# Designing a minibinder for a protein tyrosine phosphatase

A tyrosine, the second of an adjacent pair in a surface loop, is the landmark of this site on a Hyphomicrobiales protein tyrosine phosphatase. Nearby loops supply a tryptophan, a leucine and several aspartates.

Target: MTAQPKTSILFVCLGNICRSPLAEGVFGHVLEEHGTRGGFLLDSAGTGGWHIGSPPDRRSIAVAARNGLDISGLRARKIMADDFHRFDIILGMDRANVADLQRIAPAPTRAKIHLYLDFAQGRASDVPDPYYGDAKDFENVYRMIRNASESLAGRLPDRAPAPESGQASSTM

Starting binder, 83 residues: MVEELKELLKKPPTAEEIIELAEFLLELAEEEAKEEDPEERKALEFFIFHLKRFLRFAKRVAKKDPKKVKKALKRFIKRIENQ

A model of the two together, with the target as the first chain:
């Protein structure tokens, strides 16, 4: 018997060094705390290509480390056409990310694209880009992502085996 | 283009003045990038990428904490000059 299908989630921001690697790492950690990590495939990407191959921003690494999480092994990459087929859920960290994703996504895949805080918490708002901010801006971004990750874990059910739907025997 | 922003810092500028100059420079850079050869276009694209990123931050914080706009501009200039 093959393994159960995983829920695949892609977190997307502009550069894939500040916000989306935090979202990937923090959500993975929350899922581990809940014992449900194994049901998920997680990744992150950027809509821009200027940071490809870089580790996360040192300030994001630092805020994660202060909260018990090591994201330093992640590497930035640009969103690819295949991502829209590989992932079930694609979360833009802000509305500009979502707009860019909608513009480049094949039409059948656009329904997978959501605003991160809206999808996780029902809040139509951005995770702000902290790149030109200070340490407080990075701490605020971490806190937003941690809270959203808890909500997201609560919304996405642990992947139980799919029931035998639609083919319930006609025991007539 | 960085030089105009550095000159602005020598005068105590408002957050609005910084944003207005940055928006003007973004328009100029985007027009120039359309017509430059590949090497010059790449440098302009790096500048445009970071200038857009700076502007989004600056506009978000300008009303509540205008001092952050000036700090962010200094970080932007440093990022551009270190490339």
């Amino acid at each position: 018997m093959t393994a159960q299908p995983k829920t695949s989630i892609l977190f997307v921001c502009l550069g894939n060094i500040c916000r989306s690697p935090l979202a990937e790492g923090v959500f993975g950690h929350v899922l581990e705390e809940h014992g449900t990590r194994g049901g998920f495939l997680l990744d992150s990407a950027g809509t821009g290509g200027w940071h490809i191959g870089s580790p996360p921003d040192r300030r994001s690494i630092a805020v994660a480390a202060r909260n018990g999480l090591d994201i330093s092994g992640l590497r930035a990459r640009k969103i690819m056409a295949d991502d829209f087929h590989r992932f079930d859920i694609i979360l833009g960290m802000d509305r500009a990310n979502v707009a860019d994703l909608q513009r480049i996504a094949p039409a059948p895949t656009r329904a997978k694209i959501h605003l991160y805080l809206d999808f996780a918490q029902g809040r139509a708002s951005d995770v702000p880009d902290p790149y030109y901010g200070d340490a407080k801006d990075f701490e605020n971004v971490y806190r937003m992502i941690r809270n959203a990750s808890e909500s997201l874990a609560g919304r996405l059910p642990d992947r139980a085996p799919a029931p035998e739907s639609g083919q319930a025997s006609s025991t007539m | 283009m960085v030089e105009e922003l550095k000159e602005l810092l020598k005068k105590p500028p408002t957050a609005e003045e910084i944003i207005e100059l940055a928006e003007f420079l973004l328009e100029l850079a985007e027009e120039e990038a359309k017509e430059e050869d590949p090497e010059e276009r790449k440098a302009l694209e790096f500048f445009i990428f970071h200038l857009k990123r700076f502007l989004r931050f600056a506009k978000r914080v300008a009303k509540k904490d205008p001092k952050k706009v000036k700090k962010a501009l200094k970080r932007f200039i440093k990022r551009i000059e270190n490339q």

Every structure and outcome here is a computed prediction, with no laboratory measurement behind it. The binder meets the target with helices 3 and 4, which surround that tyrosine, Tyr132. Each step modifies the baseline, meaning the best design so far.

## 1. p.Arg53Met

With p.Arg53Met installed, the binder is predicted to be inferior. Arg53, in helix 3, lies against target Leu14, Asp129, Tyr131 and Tyr132, forming a salt bridge to Asp129 and a hydrogen bond to His51. Methionine preserves the leucine and tyrosine packing but loses both polar links, so greasy length alone seems insufficient.

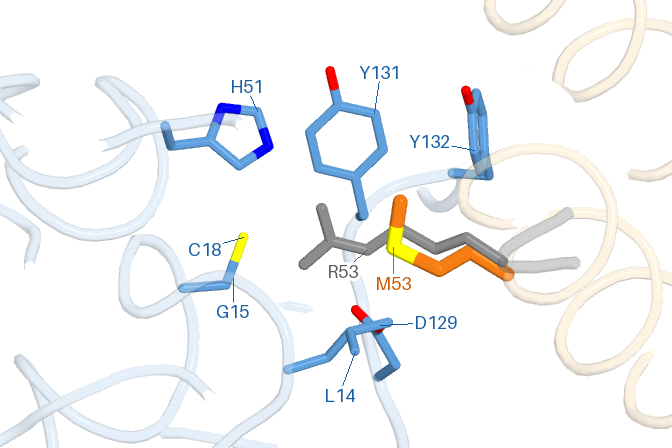
The p.Arg53Met substitution near target Asp129 and His51, with the old side chain gray, the new one orange and target residues blue. Dashes in these pictures mark polar contacts in a single prediction; only those that persist from model to model count as bonds in the text.

## 2. p.Arg53Lys

The p.Arg53Lys variant is predicted to bind more weakly than the baseline. Lysine keeps the charge and much of the packing, yet engages neither Asp129 nor His51 on the target. Arginine's broad guanidinium group can donate hydrogen bonds to widely spaced partners, which may be what this position needs.

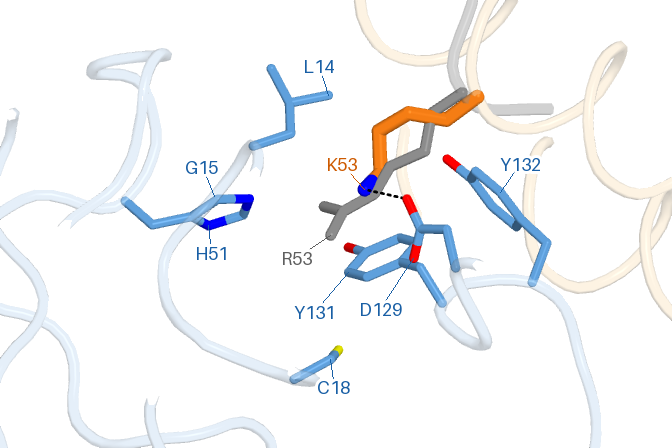
The p.Arg53Lys substitution with target Leu14, His51 and Asp129.

## 3. p.Lys42Phe/p.Phe49Lys

Introduce p.Lys42Phe/p.Phe49Lys and predicted binding declines. In helix 3, Phe42 touches target Trp50 as lysine did. Lys49 retains target Leu14 but gives up Trp50 and His51, gaining a salt bridge to Asp100 while approaching the like-charged Arg103. Binder Arg53 and Arg60 also lose hydrogen bonds. The new ion pairing apparently cannot repay these losses.

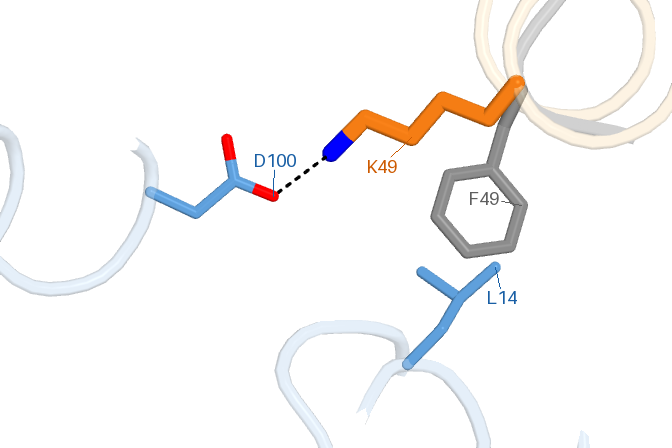
The p.Phe49Lys substitution near target Leu14 and Asp100, with the old binder overlaid on the new pose.

## 4. p.Arg56His/p.Arg60Glu/p.Ala72Val

After p.Arg56His/p.Arg60Glu/p.Ala72Val, the binder is expected to bind far more loosely, and no reliable pose emerges. In the baseline, Arg56 of helix 3 pairs with target Asp94, Arg60 touches Pro128 and hydrogen-bonds to the Asp129 backbone, and Ala72 of helix 4 meets Tyr132. Replacing positive charge with negative beside aspartates could hurt, as could crowding the tyrosine; we cannot separate these effects.

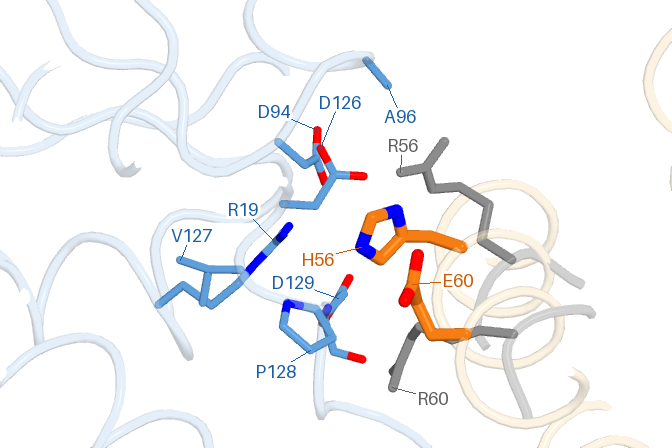
The p.Arg56His/p.Arg60Glu substitutions near target Asp94, Pro128 and Asp129.

## 5. p.Glu45Arg/p.Arg53Lys

If p.Glu45Arg/p.Arg53Lys goes ahead, the baseline is expected to remain the better binder. Glu45, in helix 3, only grazes target Trp50, whereas Arg45 lies against it and adds a backbone hydrogen bond. This time Lys53 does reach target Asp129, though it still misses His51. A salt bridge therefore seems to be only part of what Arg53 offers.

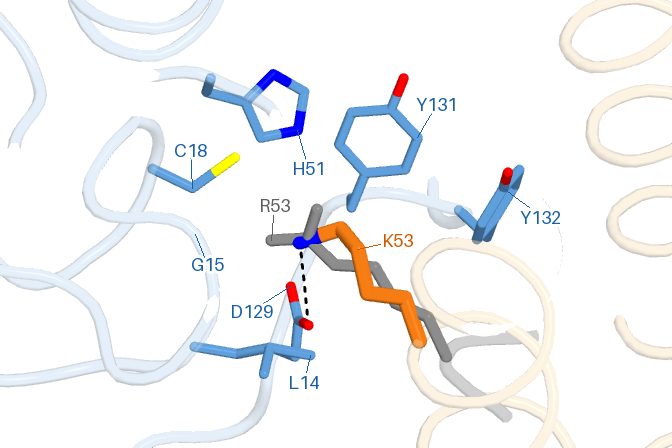
The p.Arg53Lys substitution with target His51, Asp129, Tyr131 and Tyr132.

## 6. p.Phe57Gln/p.Lys68Glu

With p.Phe57Gln/p.Lys68Glu installed, the binder is predicted to be far inferior, with no dependable placement on the target. Phe57 in helix 3 had covered target Tyr132 and Gly133, while Lys68 in helix 4 had paired with Asp137. Losing the ring, setting acid against acid, or both could be responsible.

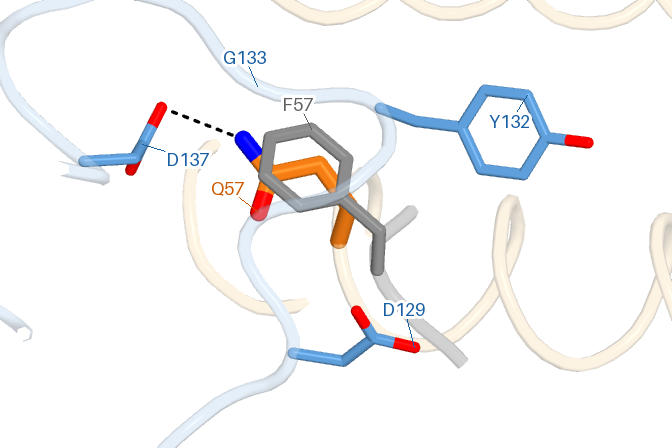
The p.Phe57Gln substitution near target Tyr132 and Gly133.

## 7. p.Arg53Val/p.Phe76Leu

The p.Arg53Val/p.Phe76Leu variant is predicted to bind much more weakly, and its pose is unresolved. Valine has neither the reach nor the donors for Arg53's polar links, and leucine removes a helix 4 ring that rests on target Tyr132. The effect of Leu76 alone remains unknown.

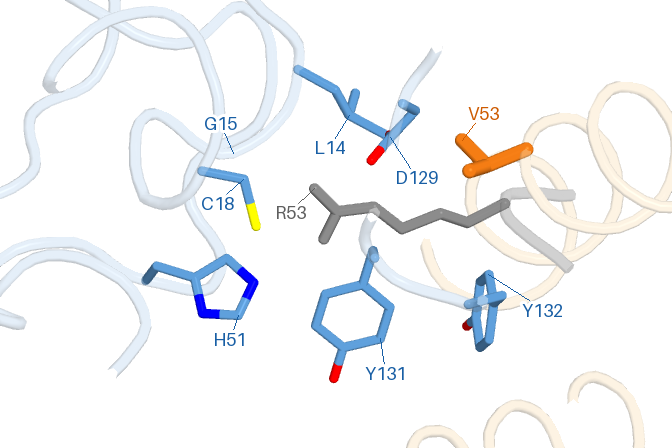
The p.Arg53Val substitution near target Leu14, Asp129 and Tyr132.

## 8. p.Glu27Lys/p.His50Gln

Introduce p.Glu27Lys/p.His50Gln and predicted binding improves, making this the new baseline. Position 27, in helix 2, has no lasting target contact before or after. In helix 3, Gln50 keeps histidine's hydrogen bond to target Tyr132 but drops its packing against Tyr131. A flexible amide may fit that bond more comfortably, but the contacts show no obvious gain, and either substitution could be responsible.

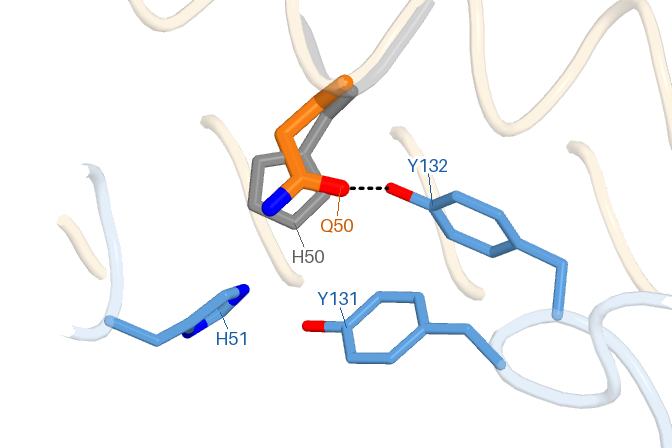
The p.His50Gln substitution beside target Tyr131 and Tyr132.

## 9. p.Phe54Trp/p.Arg60Tyr/p.Arg75Phe

After p.Phe54Trp/p.Arg60Tyr/p.Arg75Phe, the binder is expected to bind more loosely. Trp54 in helix 3 and Phe75 in helix 4 both stay against target Tyr132, but Arg75's hydrogen bonds to the Tyr132 and Gly133 backbone disappear. Tyr60 keeps target Pro128 and trades the Asp129 backbone bond for one to Asn140. With three simultaneous changes, no single ring can be blamed.

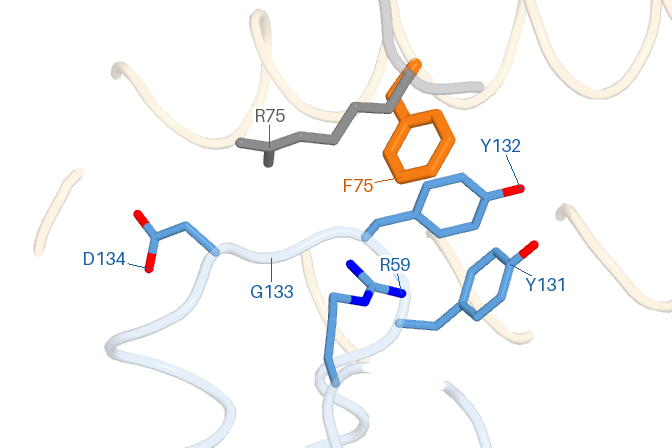
The p.Arg75Phe substitution near target Tyr132, Gly133 and Asp134.

## 10. p.Arg79Tyr

If p.Arg79Tyr goes ahead, the baseline is expected to stay in front. Arg79, in helix 4, hydrogen-bonds to target Tyr131; tyrosine replaces that bond with packing. Its large, rigid ring may sit awkwardly there, although the contacts alone do not establish this.

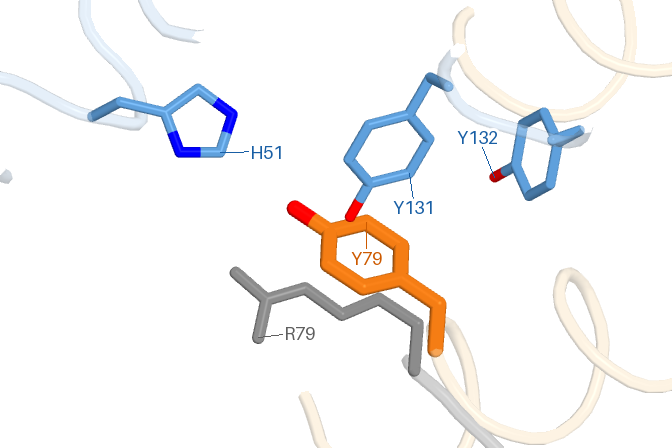
The p.Arg79Tyr substitution beside target Tyr131.

## 11. p.Arg53Gln/p.Arg75Lys/p.Arg79Phe

With p.Arg53Gln/p.Arg75Lys/p.Arg79Phe installed, the binder is predicted to be much poorer. Gln53 reduces the salt bridge with target Asp129 to a hydrogen bond. Lys75 still bonds to the target backbone at Gly133 but no longer at Tyr132, and Phe79 packs against Tyr131 in place of a hydrogen bond. Binder Glu45 also leaves target Trp50. Several losses plausibly add up.

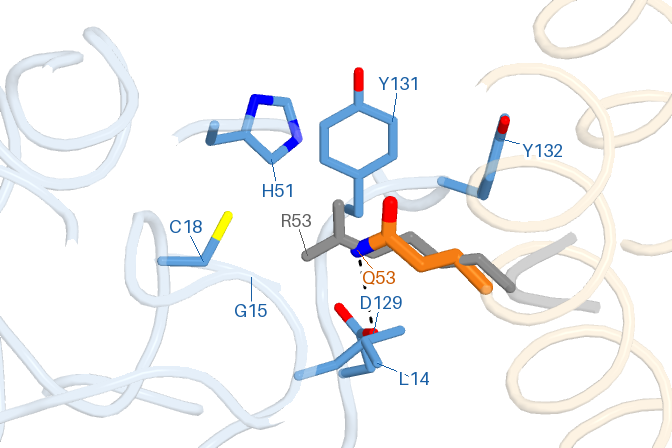
The p.Arg53Gln substitution near target Asp129, Tyr131 and Tyr132.

## 12. p.Ala72Ile/p.Arg75Tyr/p.Arg79Leu

The p.Ala72Ile/p.Arg75Tyr/p.Arg79Leu variant is predicted to bind far more weakly, and it settles into no convincing pose. All three positions lie on the helix 4 face that meets target Tyr131 and Tyr132. Both arginines' hydrogen bonding is sacrificed, and isoleucine may overfill the space alanine occupied. Step 4 also enlarged Ala72, but neither step isolates it.

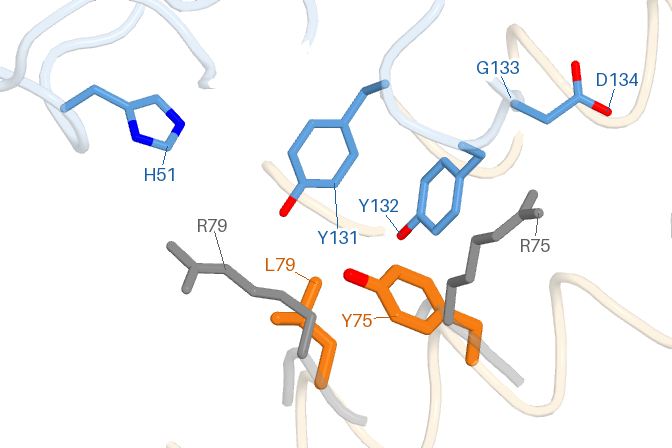
The p.Arg75Tyr/p.Arg79Leu substitutions near target Tyr131, Tyr132 and Gly133.

## 13. p.Gln50Lys

Introduce p.Gln50Lys and predicted binding falls sharply, leaving no trustworthy pose. Gln50 had hydrogen-bonded to target Tyr132. Histidine and glutamine can each donate or accept such a bond, whereas lysine only donates, and its charge may be costly to bury near binder Arg53.

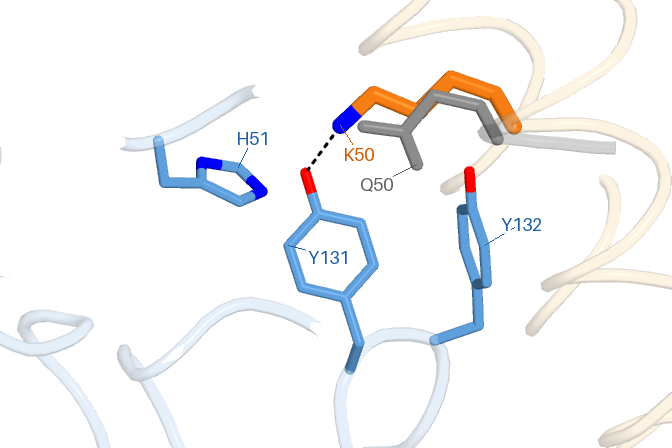
The p.Gln50Lys substitution near target His51, Tyr131 and Tyr132.

## 14. p.Arg79Val

After p.Arg79Val, the binder is expected to bind more tightly, and it becomes the baseline. Valine exchanges the hydrogen bond to target Tyr131 for nonpolar packing, so that bond seems dispensable. Tyrosine made the same exchange in step 10 and fared worse, suggesting that size and shape decide the matter, with a compact side chain fitting better.

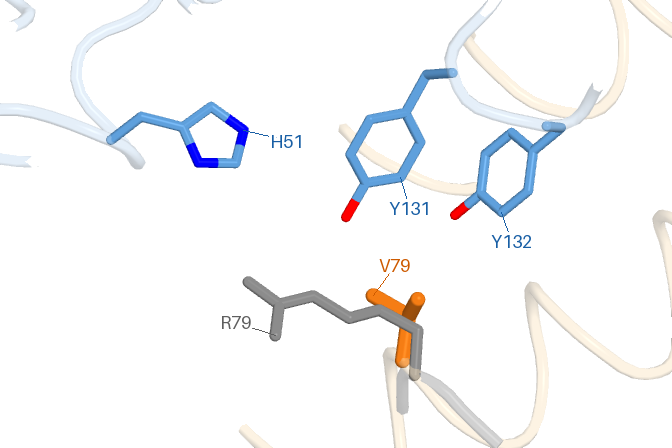
The p.Arg79Val substitution beside target Tyr131.

## 15. p.Glu45Leu/p.Phe49Pro

If p.Glu45Leu/p.Phe49Pro goes ahead, the baseline is expected to be by far the better binder. Glu45 now packs against target Trp50, which Leu45 hardly reaches. Pro49 keeps Trp50 but loses Leu14 and, lacking a backbone NH, may distort helix 3. Consistent with a wider disturbance, binder Lys42 leaves target Trp50 and Arg53 loses its bond to His51.

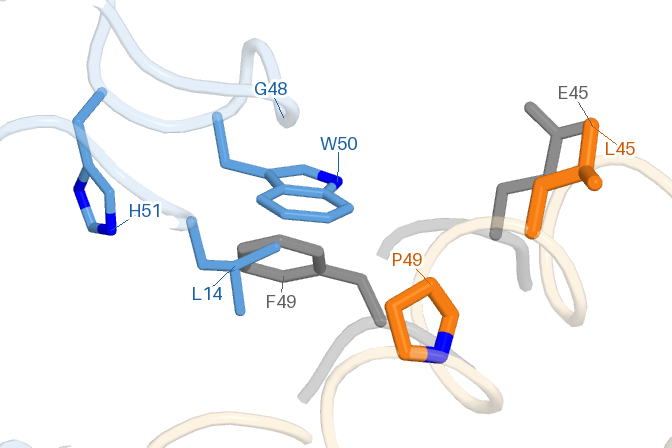
The p.Glu45Leu/p.Phe49Pro substitutions near target Leu14 and Trp50.

## 16. p.Arg53Thr

With p.Arg53Thr installed, the binder is predicted to be markedly inferior. Threonine touches only target Tyr132, abandoning Leu14, His51, Asp129 and Tyr131. Methionine and lysine, which cost less on an earlier baseline, kept most of the packing, so arginine's length appears to matter alongside its polar tip.

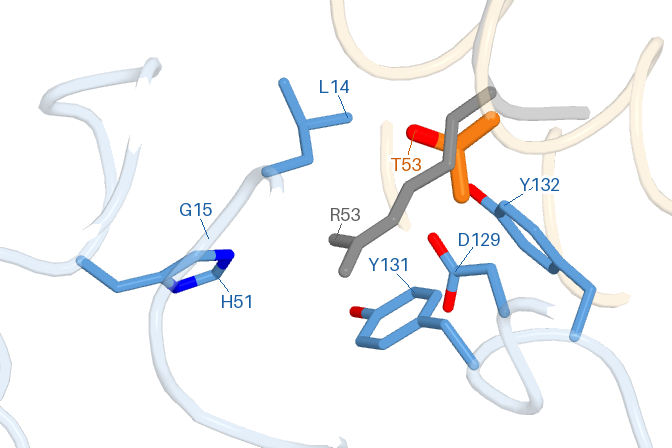
The p.Arg53Thr substitution with target Leu14, Asp129 and Tyr132.

## 17. p.Leu5Phe/p.Leu25Met/p.Arg75Phe

The p.Leu5Phe/p.Leu25Met/p.Arg75Phe variant is predicted to bind more strongly, and it takes over as the baseline. Positions 5 and 25, in helices 1 and 2, make no persistent target contact. Phe75 surrenders arginine's backbone hydrogen bonds but packs against both target Tyr131 and Tyr132, and removes a positive charge near target Arg59. That may be a profitable trade, though the other substitutions could act through the fold. In step 9, with different companions and Arg79 still present, Phe75 reached only Tyr132.

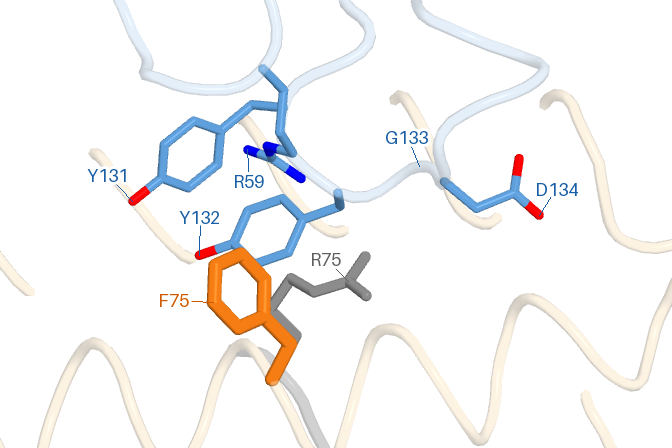
The p.Arg75Phe substitution with target Arg59, Tyr131 and Tyr132.

## 18. p.Ala43Ser/p.Phe49Ala

Introduce p.Ala43Ser/p.Phe49Ala and predicted binding declines. Position 43, in helix 3, stays clear of the target with either residue. Ala49 still touches target Trp50 but cannot span to Leu14 as phenylalanine does. That lost hydrophobic coverage is the likelier cause, although Ser43 might also weaken the helix.

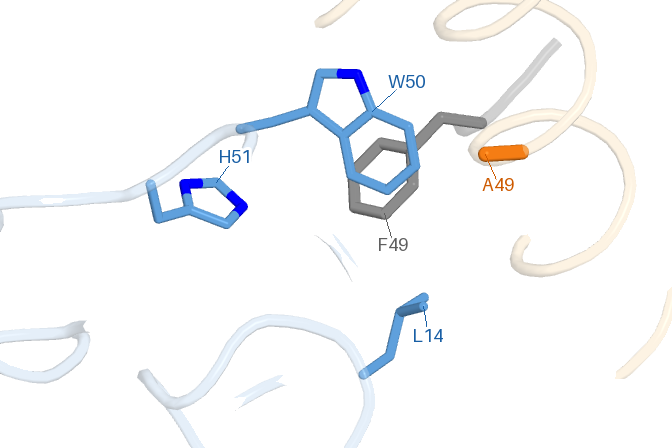
The p.Phe49Ala substitution near target Leu14 and Trp50.

## What the target wants

The best design comes from step 17 and carries p.Leu5Phe/p.Leu25Met/p.Glu27Lys/p.His50Gln/p.Arg75Phe/p.Arg79Val. It is predicted to bind far better than the starting binder, with a confidently modelled interface.

Final binder: MVEEFKELLKKPPTAEEIIELAEFMLKLAEEEAKEEDPEERKALEFFIFQLKRFLRFAKRVAKKDPKKVKKALKFFIKVIENQ

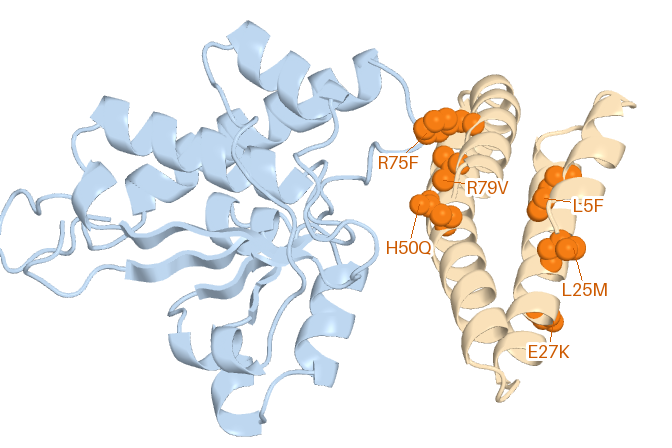
The whole final complex, with the target pale blue, the binder pale orange and side chains that differ from the start as orange spheres.

The predictions favor a largely nonpolar cradle for the target's paired tyrosines. Binder Phe54, Phe57, Ala72 and Phe76 surround Tyr132, Phe75 touches both rings, and a compact valine at 79 suits Tyr131. Position 50 appears to prefer a neutral hydrogen-bonding residue such as glutamine. Nearby, binder Glu45, Phe46 and Phe49 cover target Trp50, with the ring at 49 extending to Leu14.

The clearest preference is for arginine at binder position 53, combining long reach with polar links to target Asp129 and His51. The favored designs also keep Arg56 facing target Asp94, Arg60 at the Asp129 backbone, and Lys68 beside Asp134 and Asp137, although these were changed only in combinations.

The predictions argue against replacing Arg53 or placing lysine at 50 or tyrosine at 79. More tentatively, they discourage losing the ring at 49, enlarging Ala72, putting proline in helix 3, and turning acidic side chains toward the target's aspartates.